An antibody approaching this site on a TonB C-terminal domain-containing protein from Gammaproteobacteria faced a mixed chemical problem. A helix offered small and greasy side chains between charged ones, while the neighboring strands and loops presented backbone groups, amides and arginines. Covering the greasy parts could pay, but any polar group buried along the way would need a partner. All structures here were modeled, so every effect on binding is a prediction, not a measurement.

The target sequence: MAQVKQSRKKRDRYMATLLARIESKKHYPAAARRGNVQGRIGVSFTMACNGAISNLRVNKGHALLSRAAKSAVIAAKPLPKPPKGVKCPKKIRFTMSFRLNE

The starting antibody Fv: VH: EVQLVESGGGLVQPGGSLRLSCAASGFFFIIYSTHWVRQAPGKGLEWVSAITWFIKKMYYADSVKGRFTISRDNSKNTLYLQMNSLRAEDTAVYYCARGYGAGIGLDGAFDVWGQGTLVTVSS VL: DIQMTQSPSSLSASVGDRVTITCQASQDIYSFLNWYQQKPGKAPKLLIYDAENLETGVPSRFSGSGSGTDFTFTISSLQPEDIATYYCQQDYSSSLTFGQGTKVEIK

Computed backbone of the complex, before any changes:
């Protein structure tokens, strides 16, 4: 019980750190800002046990925002190694939002 | 299976307090925005409150600001709504809901809902 | 708050009919518009997110379109199991709002 809770806490903290690092590298493209282009971009990739990223994909969205989302993931490398309790290799999926009214 | 289960509804007098809980399972709870949505009997849906995870921020509908407090306990995968100074117009089925896709910001495309819990505010 | 106005408030149609519901926002919400189905006594179900994207497992007879302030939801061929109330909802602002709902019945 205590060891399972500790392992789950480390996993959840790692996932939050991972997504926060990627978000910190997000830059709103100037052309998209000028054109009032906004939206959500679905992002996925495979994370290796050493933190390497492969199979980076974006789902749908405006090309300027899709490019910016990919760039944020690339700029966040190297990712920290996943701790014990995080299965790897693991497919990571999340949404990156581009909003001008924040 | 991805699941949200509300509890804590009941009958309460005007001016009273009640705390709702929403237990989450089957997904990485900590990386989703989570919401309360209510529906008065025979009426439409009304968004109530949300909490985000990256920069922990709480959002409230004007109708509940200052009276309701949203919170979450990530170690228990549980979302809470503390409701104080309850009024008759707070009578509703309260749903918890998950924002679409794991993400940093406030996402309100609710792809997972609980079954709801009834709150009745009556003398 | 961004006001969401649905039309019509209710409708009756025959099985096989094309059903169209509109939703108008009081200000530009770009494509941050979602559609839900709610059957009596049940929680709402997401059908369409971001104006036009069909949620997984939702039948292809459902579709959405629009951007800015004017949005449309369509059932291409109404089925008996589509009896429900339908809601639009914006998540552009930090104060999320729903339309008042459209009740769909079979004649």
């Amino acid at each position: 019980m205590a060891q399972v809770k500790q392992s789950r806490k480390k996993r959840d903290r790692y996932m939050a750190t991972l997504l926060a690092r990627i978000e910190s590298k997000k830059h709103y493209p100037a052309a998209a800002r000028r054109g009032n282009v906004q939206g959500r971009i679905g992002v996925s990739f495979t994370m290796a046990c050493n933190g390497a990223i492969s199979n980076l994909r974006v789902n749908k969205g405006h090309a300027l925002l899709s490019r910016a989302a990919k760039s944020a993931v690339i700029a966040a490398k190297p990712l920290p190694k996943p701790p014990k309790g995080v299965k790897c290799p693991k497919k990571i999926r999340f949404t990156m939002s581009f909003r001008l009214n924040e | 299976e991805v699941q949200l289960v509300e509890s804590g509804g009941g009958l309460v007098q005007p001016g009273g307090s009640l705390r709702l809980s929403c237990a989450a399972s089957g997904f990485f709870f900590i990386i989703y925005s989570t919401h309360w949505v209510r529906q008065a009997p025979g009426k439409g849906l009304e968004w109530v409150s949300a909490i985000t995870w990256f920069i922990k921020k709480m959002y409230y509908a004007d109708s509940v600001k200052g009276r309701f407090t949203i919170s979450r306990d990530n170690s228990k995968n549980t979302l809470y709504l503390q409701m104080n100074s309850l009024r008759a117009e707070d009578t509703a089925v309260y749903y918890c809901a998950r924002g679409y896709g794991a993400g940093i910001g406030l996402d309100g495309a609710f792809d997972v809902w609980g079954q709801g819990t009834l709150v009745t505010v009556s003398s | 708050d961004i006001q969401m106005t649905q039309s019509p408030s209710s409708l009756s149609a025959s099985v096989g009919d094309r059903v169209t519901i509109t939703c108008q926002a009081s200000q530009d919400i770009y494509s941050f518009l979602n559609w839900y189905q709610q059957k009596p006594g049940k929680a709402p179900k997401l059908l369409i997110y971001d104006a036009e994207n069909l949620e997984t497992g939702v039948p292809s007879r459902f579709s959405g379109s629009g951007s800015g302030t004017d949005f449309t939801f369509t059932i291409s061929s109404l089925q008996p199991e589509d009896i429900a109330t339908y809601y639009c909802q914006q998540d552009y602002s930090s104060s999320l709002t729903f339309g008042q709902g459209t009740k769909v019945e079979i004649k």

The prefixes H: and L: mark the binder's heavy and light chains, each numbered sequentially, and unprefixed residues belong to the target. Each variant was compared with the parent sequence, the best design up to that point.

The first variant carried H:G103R, L:Y30R and L:D50T, and its predicted affinity fell sharply. In the parent, H:G103 in CDR-H3 grazed T95, L:Y30 in CDR-L1 lay against N36 and hydrogen-bonded to Q38, and L:D50 in CDR-L2 formed a salt bridge with R40. The variant could not be placed reliably. Removing an acid and adding two arginines plausibly suited this basic surface poorly.

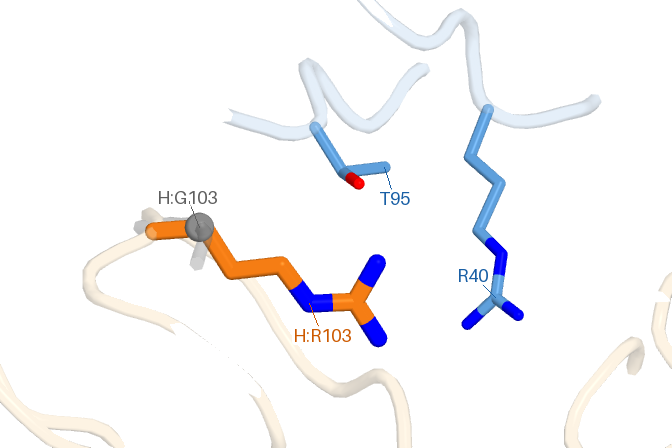
H:G103R near R40 and T95, with the old side chain gray, the new one orange and target residues blue. These views use one predicted model apiece and draw its polar contacts as dashes; the text counts only contacts that most of the models share.

Once H:F54L and L:Y30T were in the sequence, predicted affinity was lower. H:F54 in CDR-H2 had covered A20 on the helix, and L:Y30 had reached N36 and Q38. Both replacements were smaller, but without a trustworthy model of the complex, neither could be singled out.

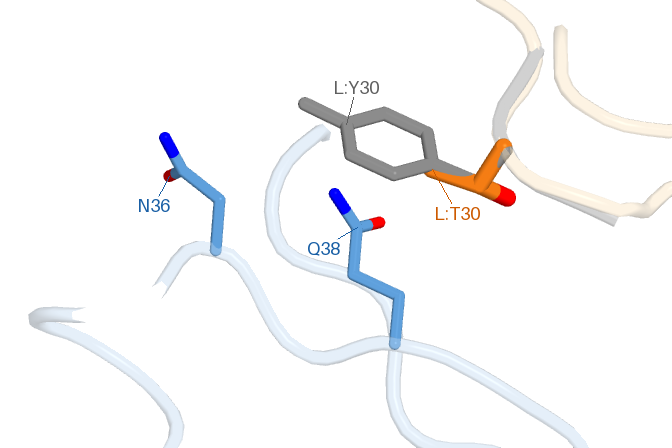
L:Y30T near N36 and Q38, laid onto the parent's pose.

The variant with H:I31Y, H:L106G and H:A109T was expected to lose affinity. H:I31 in CDR-H1 had nestled among M15, A16 and L19, while in CDR-H3, H:L106 had made a backbone hydrogen bond with R99 and H:A109 had skimmed R40. No dependable pose emerged. Tyrosine may have been too long or polar for the greasy helix patch.

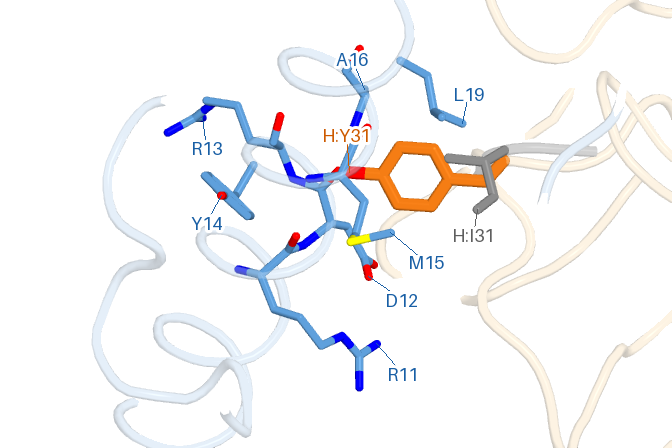
H:I31Y beside M15, A16 and L19, laid onto the parent's pose.

In the presence of H:A102P and H:I104L, modeled binding appeared enhanced. The proline kept alanine's backbone-to-backbone hydrogen bond with T95 and added contact with F94, while the leucine stayed against E23 and traded L19 for A20. Proline restricts backbone motion, so it may have steadied CDR-H3 against the strand. Both changes entered the parent sequence.

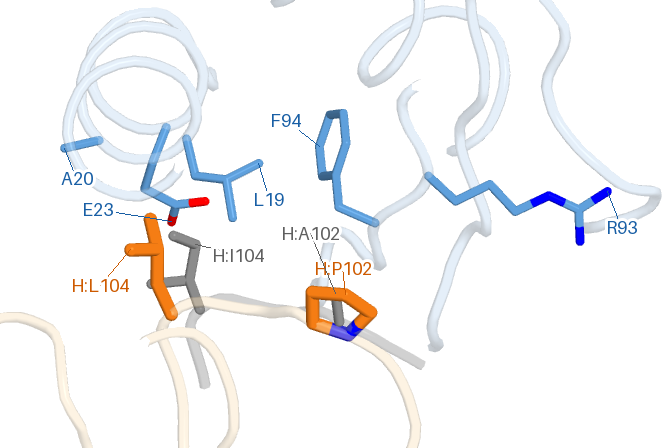
H:A102P and H:I104L among L19, A20, E23, R93 and F94.

With L:Y30W, L:F32L and L:D91P, computed affinity decreased. L:F32 in CDR-L1 had spanned Q38, G39, R40 and R99, whereas leucine reached only R40. Proline at L:91 in CDR-L3 kept a backbone hydrogen bond with R99 but gave up the R40 salt bridge, and the tryptophan met the target's histidine H62 instead of N36 and Q38. The binder shifted, also losing the H:I31 contact with M15 and the H:P102 bond with T95.

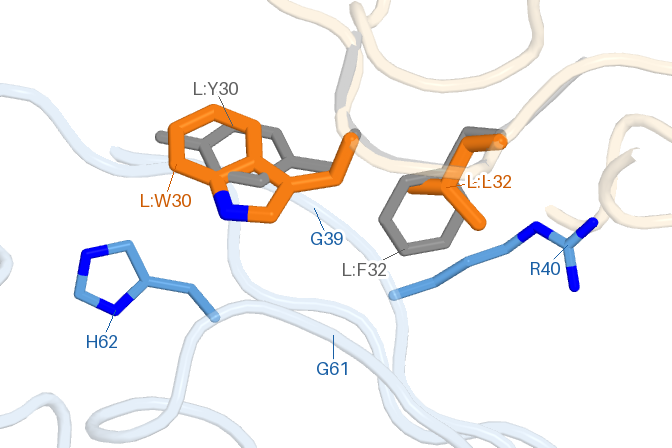
L:F32L and L:Y30W near G39, R40, G61 and H62, with the parent laid onto the new pose.

Taken together, H:L104Y and L:Y92S were predicted to bind the target far less tightly. H:L104 had rested on A20 and E23, and L:Y92 in CDR-L3 had leaned on N101 while making backbone hydrogen bonds with R99 and N101. The variant's position was uncertain, so crowding at the helix and loss of the light-chain ring both remained possible causes.

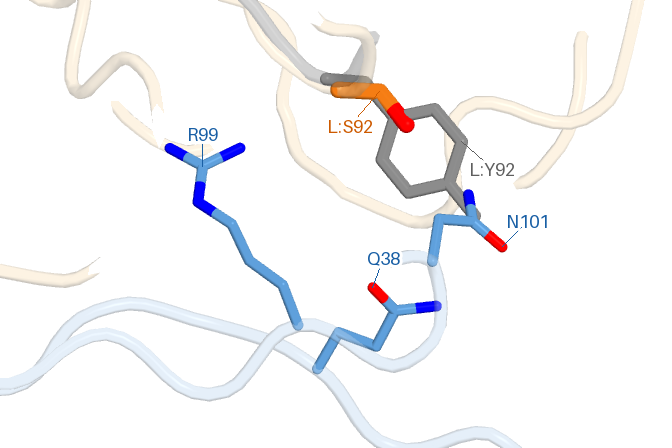
L:Y92S near Q38, R99 and N101.

When the binder carried H:I30K and L:Y30S, its predicted affinity fell. H:I30 in CDR-H1 had pressed against D12, but lysine only brushed it, despite their opposite charges. Serine likewise only brushed Q38, losing tyrosine's hydrogen bond and its reach to N36. The salt bridge between H:D107 and R99 also disappeared.

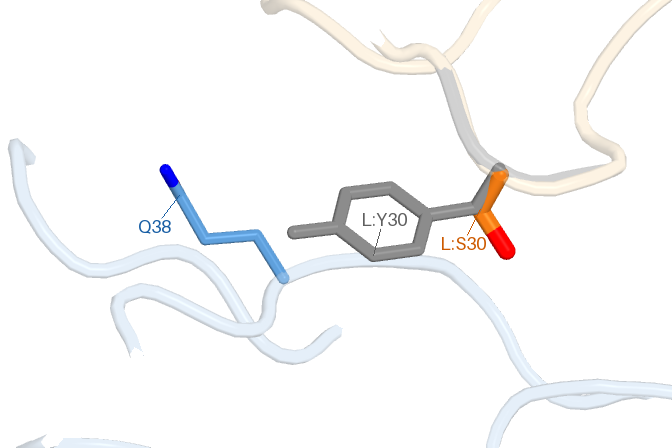
L:Y30S near Q38, with the parent laid onto the new pose.

Once H:G105N, H:L106G and L:S94R were in place, computed affinity was higher. The asparagine lightly touched E23 and R99 where glycine had made no lasting contact, and H:G106 gave up leucine's backbone bond with R99. In CDR-L3, where serine had been idle, L:R94 formed a salt bridge with E102, although it also approached the like-charged R99. That bridge may have helped, but no change was tested alone. All three were carried forward.

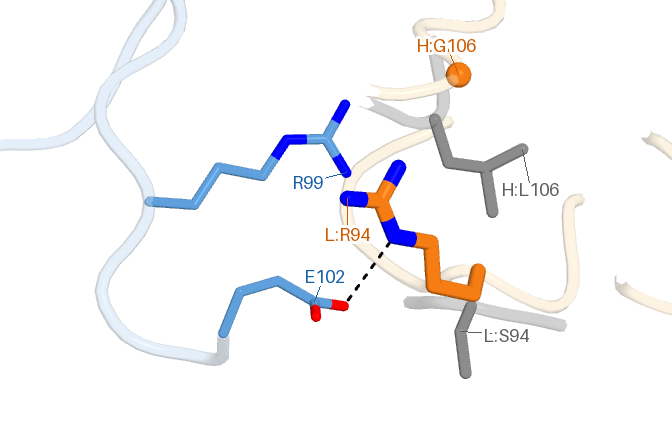
L:S94R and H:L106G near R99 and E102.

The variant with H:I30F and L:Y92S was expected to lose much affinity. Phenylalanine lay against D12 just as isoleucine had. Serine, however, retained only the backbone bond with R99, dropping tyrosine's hydrogen bonds and close contacts with Q38 and N101, and the binder shifted. The contacts therefore pointed toward the missing tyrosine, whose ring could cover amides while its hydroxyl bonded to one.

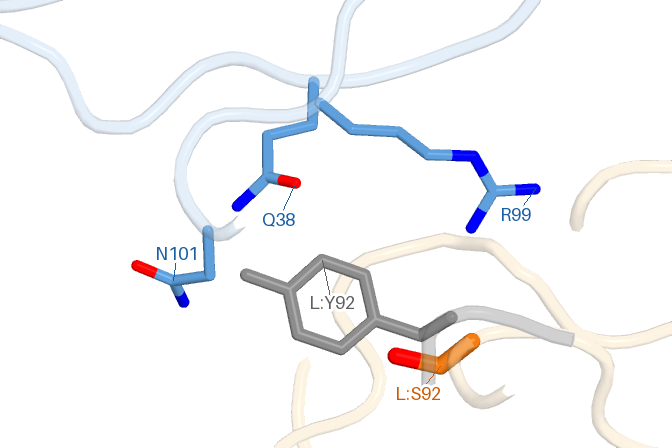
L:Y92S beside Q38, R99 and N101.

With H:P102Y, L:D91S and L:S93Y, modeled binding appeared greatly diminished. H:Y102 reached M15, L19 and F94 but lost proline's hydrogen bonds with T95 and its contact with R93, while H:I31 lost M15. L:S91 could not sustain the R40 salt bridge, and L:Y93 found no lasting partner where serine had grazed N101. Extra greasy contact apparently did not repay the lost polar pairings.

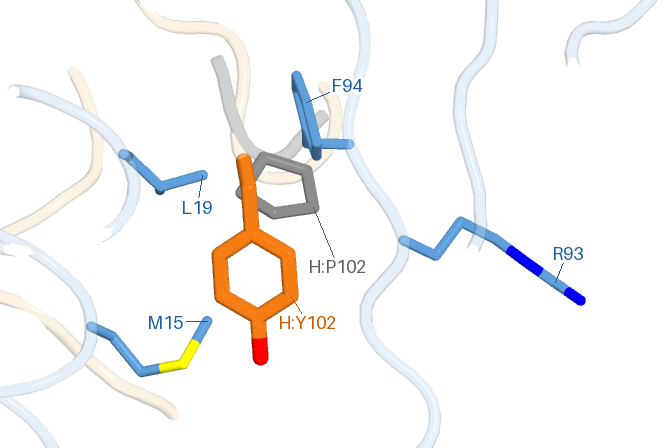
H:P102Y among M15, L19, R93 and F94.

The next variant combined H:I30D, H:G101T and L:F32S, and computed affinity decreased steeply. No reliable complex was obtained. Aspartate would have put a negative charge where isoleucine met the acidic D12, and serine removed the ring spanning Q38, G39, R40 and R99. Either seemed a likely liability, whereas H:G101 in CDR-H3 had only skimmed T95.

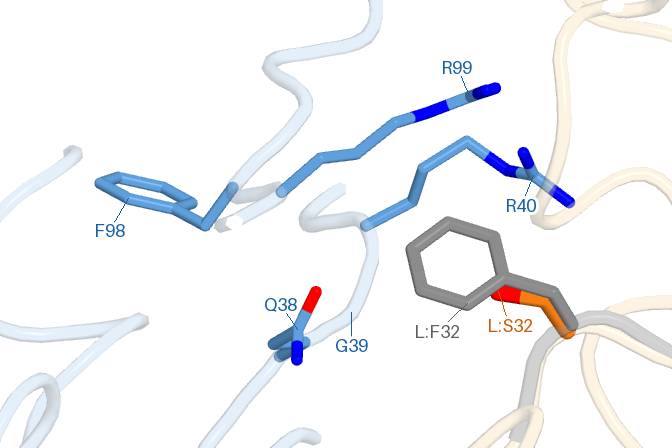
L:F32S near Q38, G39, R40 and R99, laid onto the parent's pose.

Taken together, H:I31F, H:G101T and L:Y30P were predicted to bind about as tightly as the parent sequence, which was retained. Threonine gained a hydrogen bond to T95, and phenylalanine kept M15 while exchanging A16 and L19 for D12. Proline still touched Q38 without tyrosine's hydrogen bond, and L:D28 picked up a bond to N36. Elsewhere, H:F28 lost M15, and H:P102 lost R93 and F94. Gains and losses may have canceled.

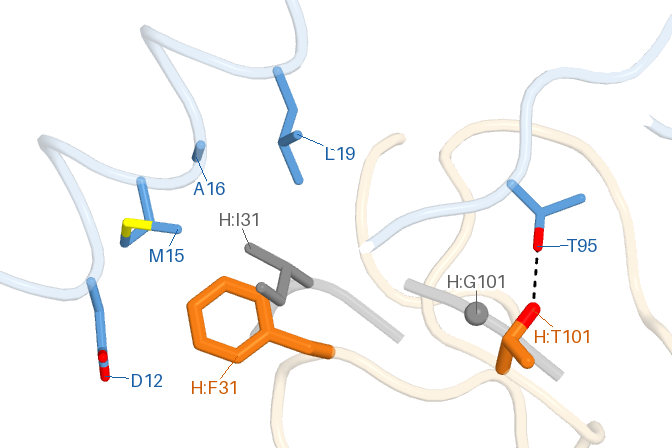
H:I31F and H:G101T near D12, M15, A16, L19 and T95.

When the binder carried H:I31Y and L:Y92D, its predicted affinity dropped a long way. The variant had no credible pose. It again put tyrosine where isoleucine had fitted M15, A16 and L19, and again removed the ring serving Q38 and N101. Both ideas had featured in earlier setbacks, so the blame could not be divided.

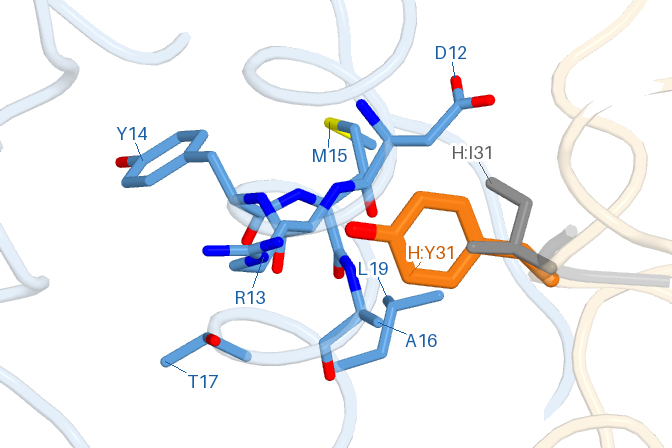
H:I31Y along the helix at M15, A16 and L19, laid onto the parent's pose.

Once L:Y30K and L:S31P were introduced, expected affinity was much lower. Tyrosine had engaged N36 and Q38, and serine had lightly touched Q38 and G39. With no settled pose, the cause stayed unclear. Proline might have distorted CDR-L1 beside L:F32, or lysine might have been unwelcome near the target's arginines.

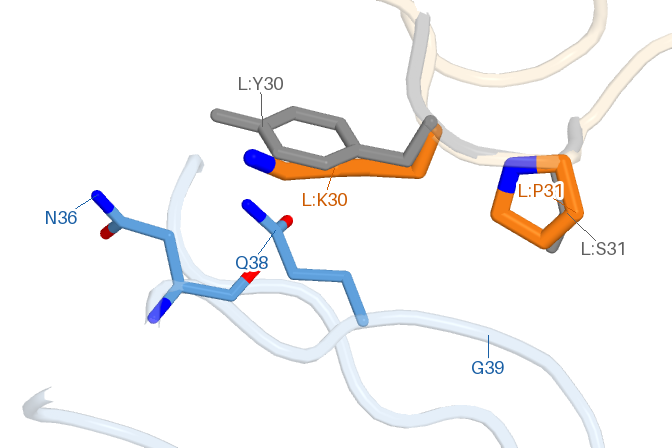
L:Y30K and L:S31P near N36, Q38 and G39, laid onto the parent's pose.

The variant with H:I30S and H:F54L was expected to keep roughly the parent's affinity. Serine largely withdrew from D12, while leucine still covered A20 and also reached E23. An aromatic ring thus seemed dispensable at H:54, which hinted that L:Y30T had been the costlier partner of H:F54L earlier. Neither change was adopted.

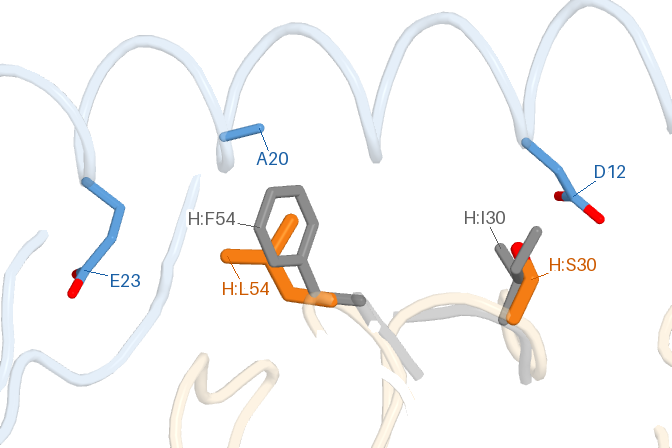
H:F54L and H:I30S near D12, A20 and E23.

In the presence of H:P102T, H:G103N and L:R94E, modeled binding appeared much weaker. Threonine touched L19 and F94 but lost proline's hydrogen bonds with T95, and asparagine only skimmed R40, T95 and S97. Reversing the charge at L:94 abolished the E102 salt bridge without creating one to R99. L:Y92 also lost its close contact with Q38 and its backbone bond with N101.

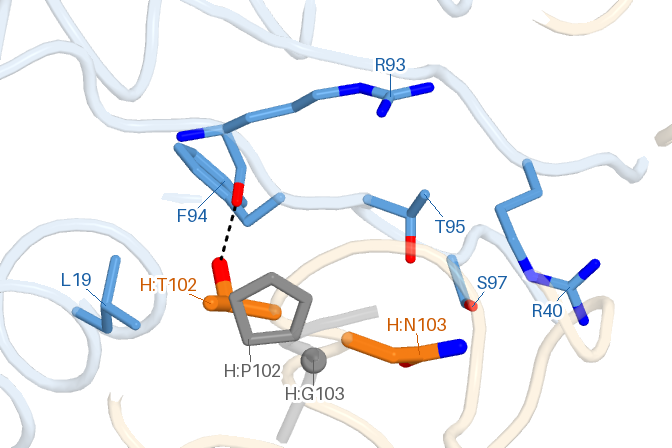
H:P102T and H:G103N near L19, R40, F94, T95 and S97.

With H:F28S and H:G103I, computed affinity increased. In CDR-H1, serine exchanged phenylalanine's contacts with R11, M15 and K90 for a hydrogen bond to D12. Isoleucine settled against T95, which glycine had only grazed, and neighboring H:L104 gained contact with F94 and a backbone-to-backbone bond with T95. H:F54 reached E23, although contacts of H:I31 with L19, H:P102 with R93 and H:D107 with R40 lapsed. Isoleucine favors an extended backbone and may have improved the strand pairing. Both changes were kept.

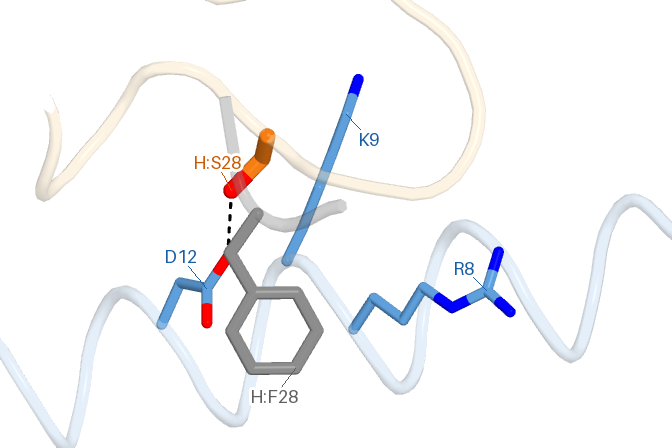
H:F28S near R8, K9 and D12, with the parent laid onto the new pose.

That variant was the best overall, predicted to bind far better than the starting antibody, though its modeled interface was only moderately certain. It carried H:F28S, H:A102P, H:G103I, H:I104L, H:G105N, H:L106G and L:S94R.

The final sequence: VH: EVQLVESGGGLVQPGGSLRLSCAASGFSFIIYSTHWVRQAPGKGLEWVSAITWFIKKMYYADSVKGRFTISRDNSKNTLYLQMNSLRAEDTAVYYCARGYGPILNGDGAFDVWGQGTLVTVSS VL: DIQMTQSPSSLSASVGDRVTITCQASQDIYSFLNWYQQKPGKAPKLLIYDAENLETGVPSRFSGSGSGTDFTFTISSLQPEDIATYYCQQDYSRSLTFGQGTKVEIK

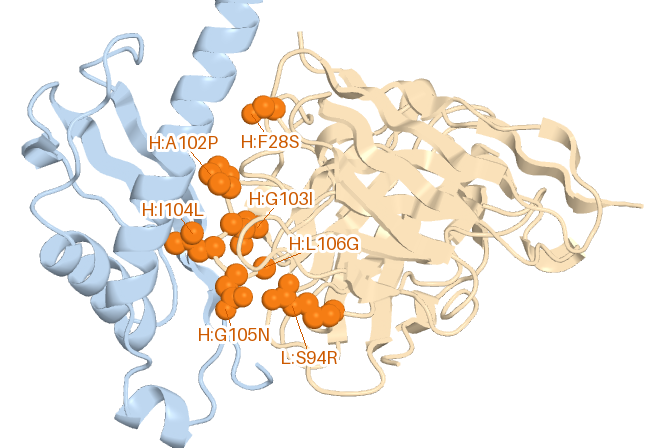
The final complex, with the target pale blue, the binder pale orange and side chains differing from the start as orange spheres.

On the helix, the predictions favored nonpolar side chains over M15, A16, L19 and A20, supplied by H:I31, H:W53, H:F54 and H:L104, with a small hydrogen-bonding residue at H:28 for D12. Along the strand, they favored H:P102, H:I103 and H:L104, covering F94 and T95 while preserving backbone bonds with T95.

On the polar side, they favored the acids L:D50 and L:D91 for R40, and aromatic rings at L:32 and L:92 around Q38, R99 and N101. Tyrosine suited L:30, although proline was tolerated in one combination. In the final model H:N105 bonded to R99 and E102, while L:R94 no longer bridged to E102, leaving that arginine's value uncertain.

The predictions argued against removing those acids or rings, placing tyrosine at H:31, and disturbing the backbone pairing with T95. Because every variant combined changes, these preferences remained inferences about individual positions.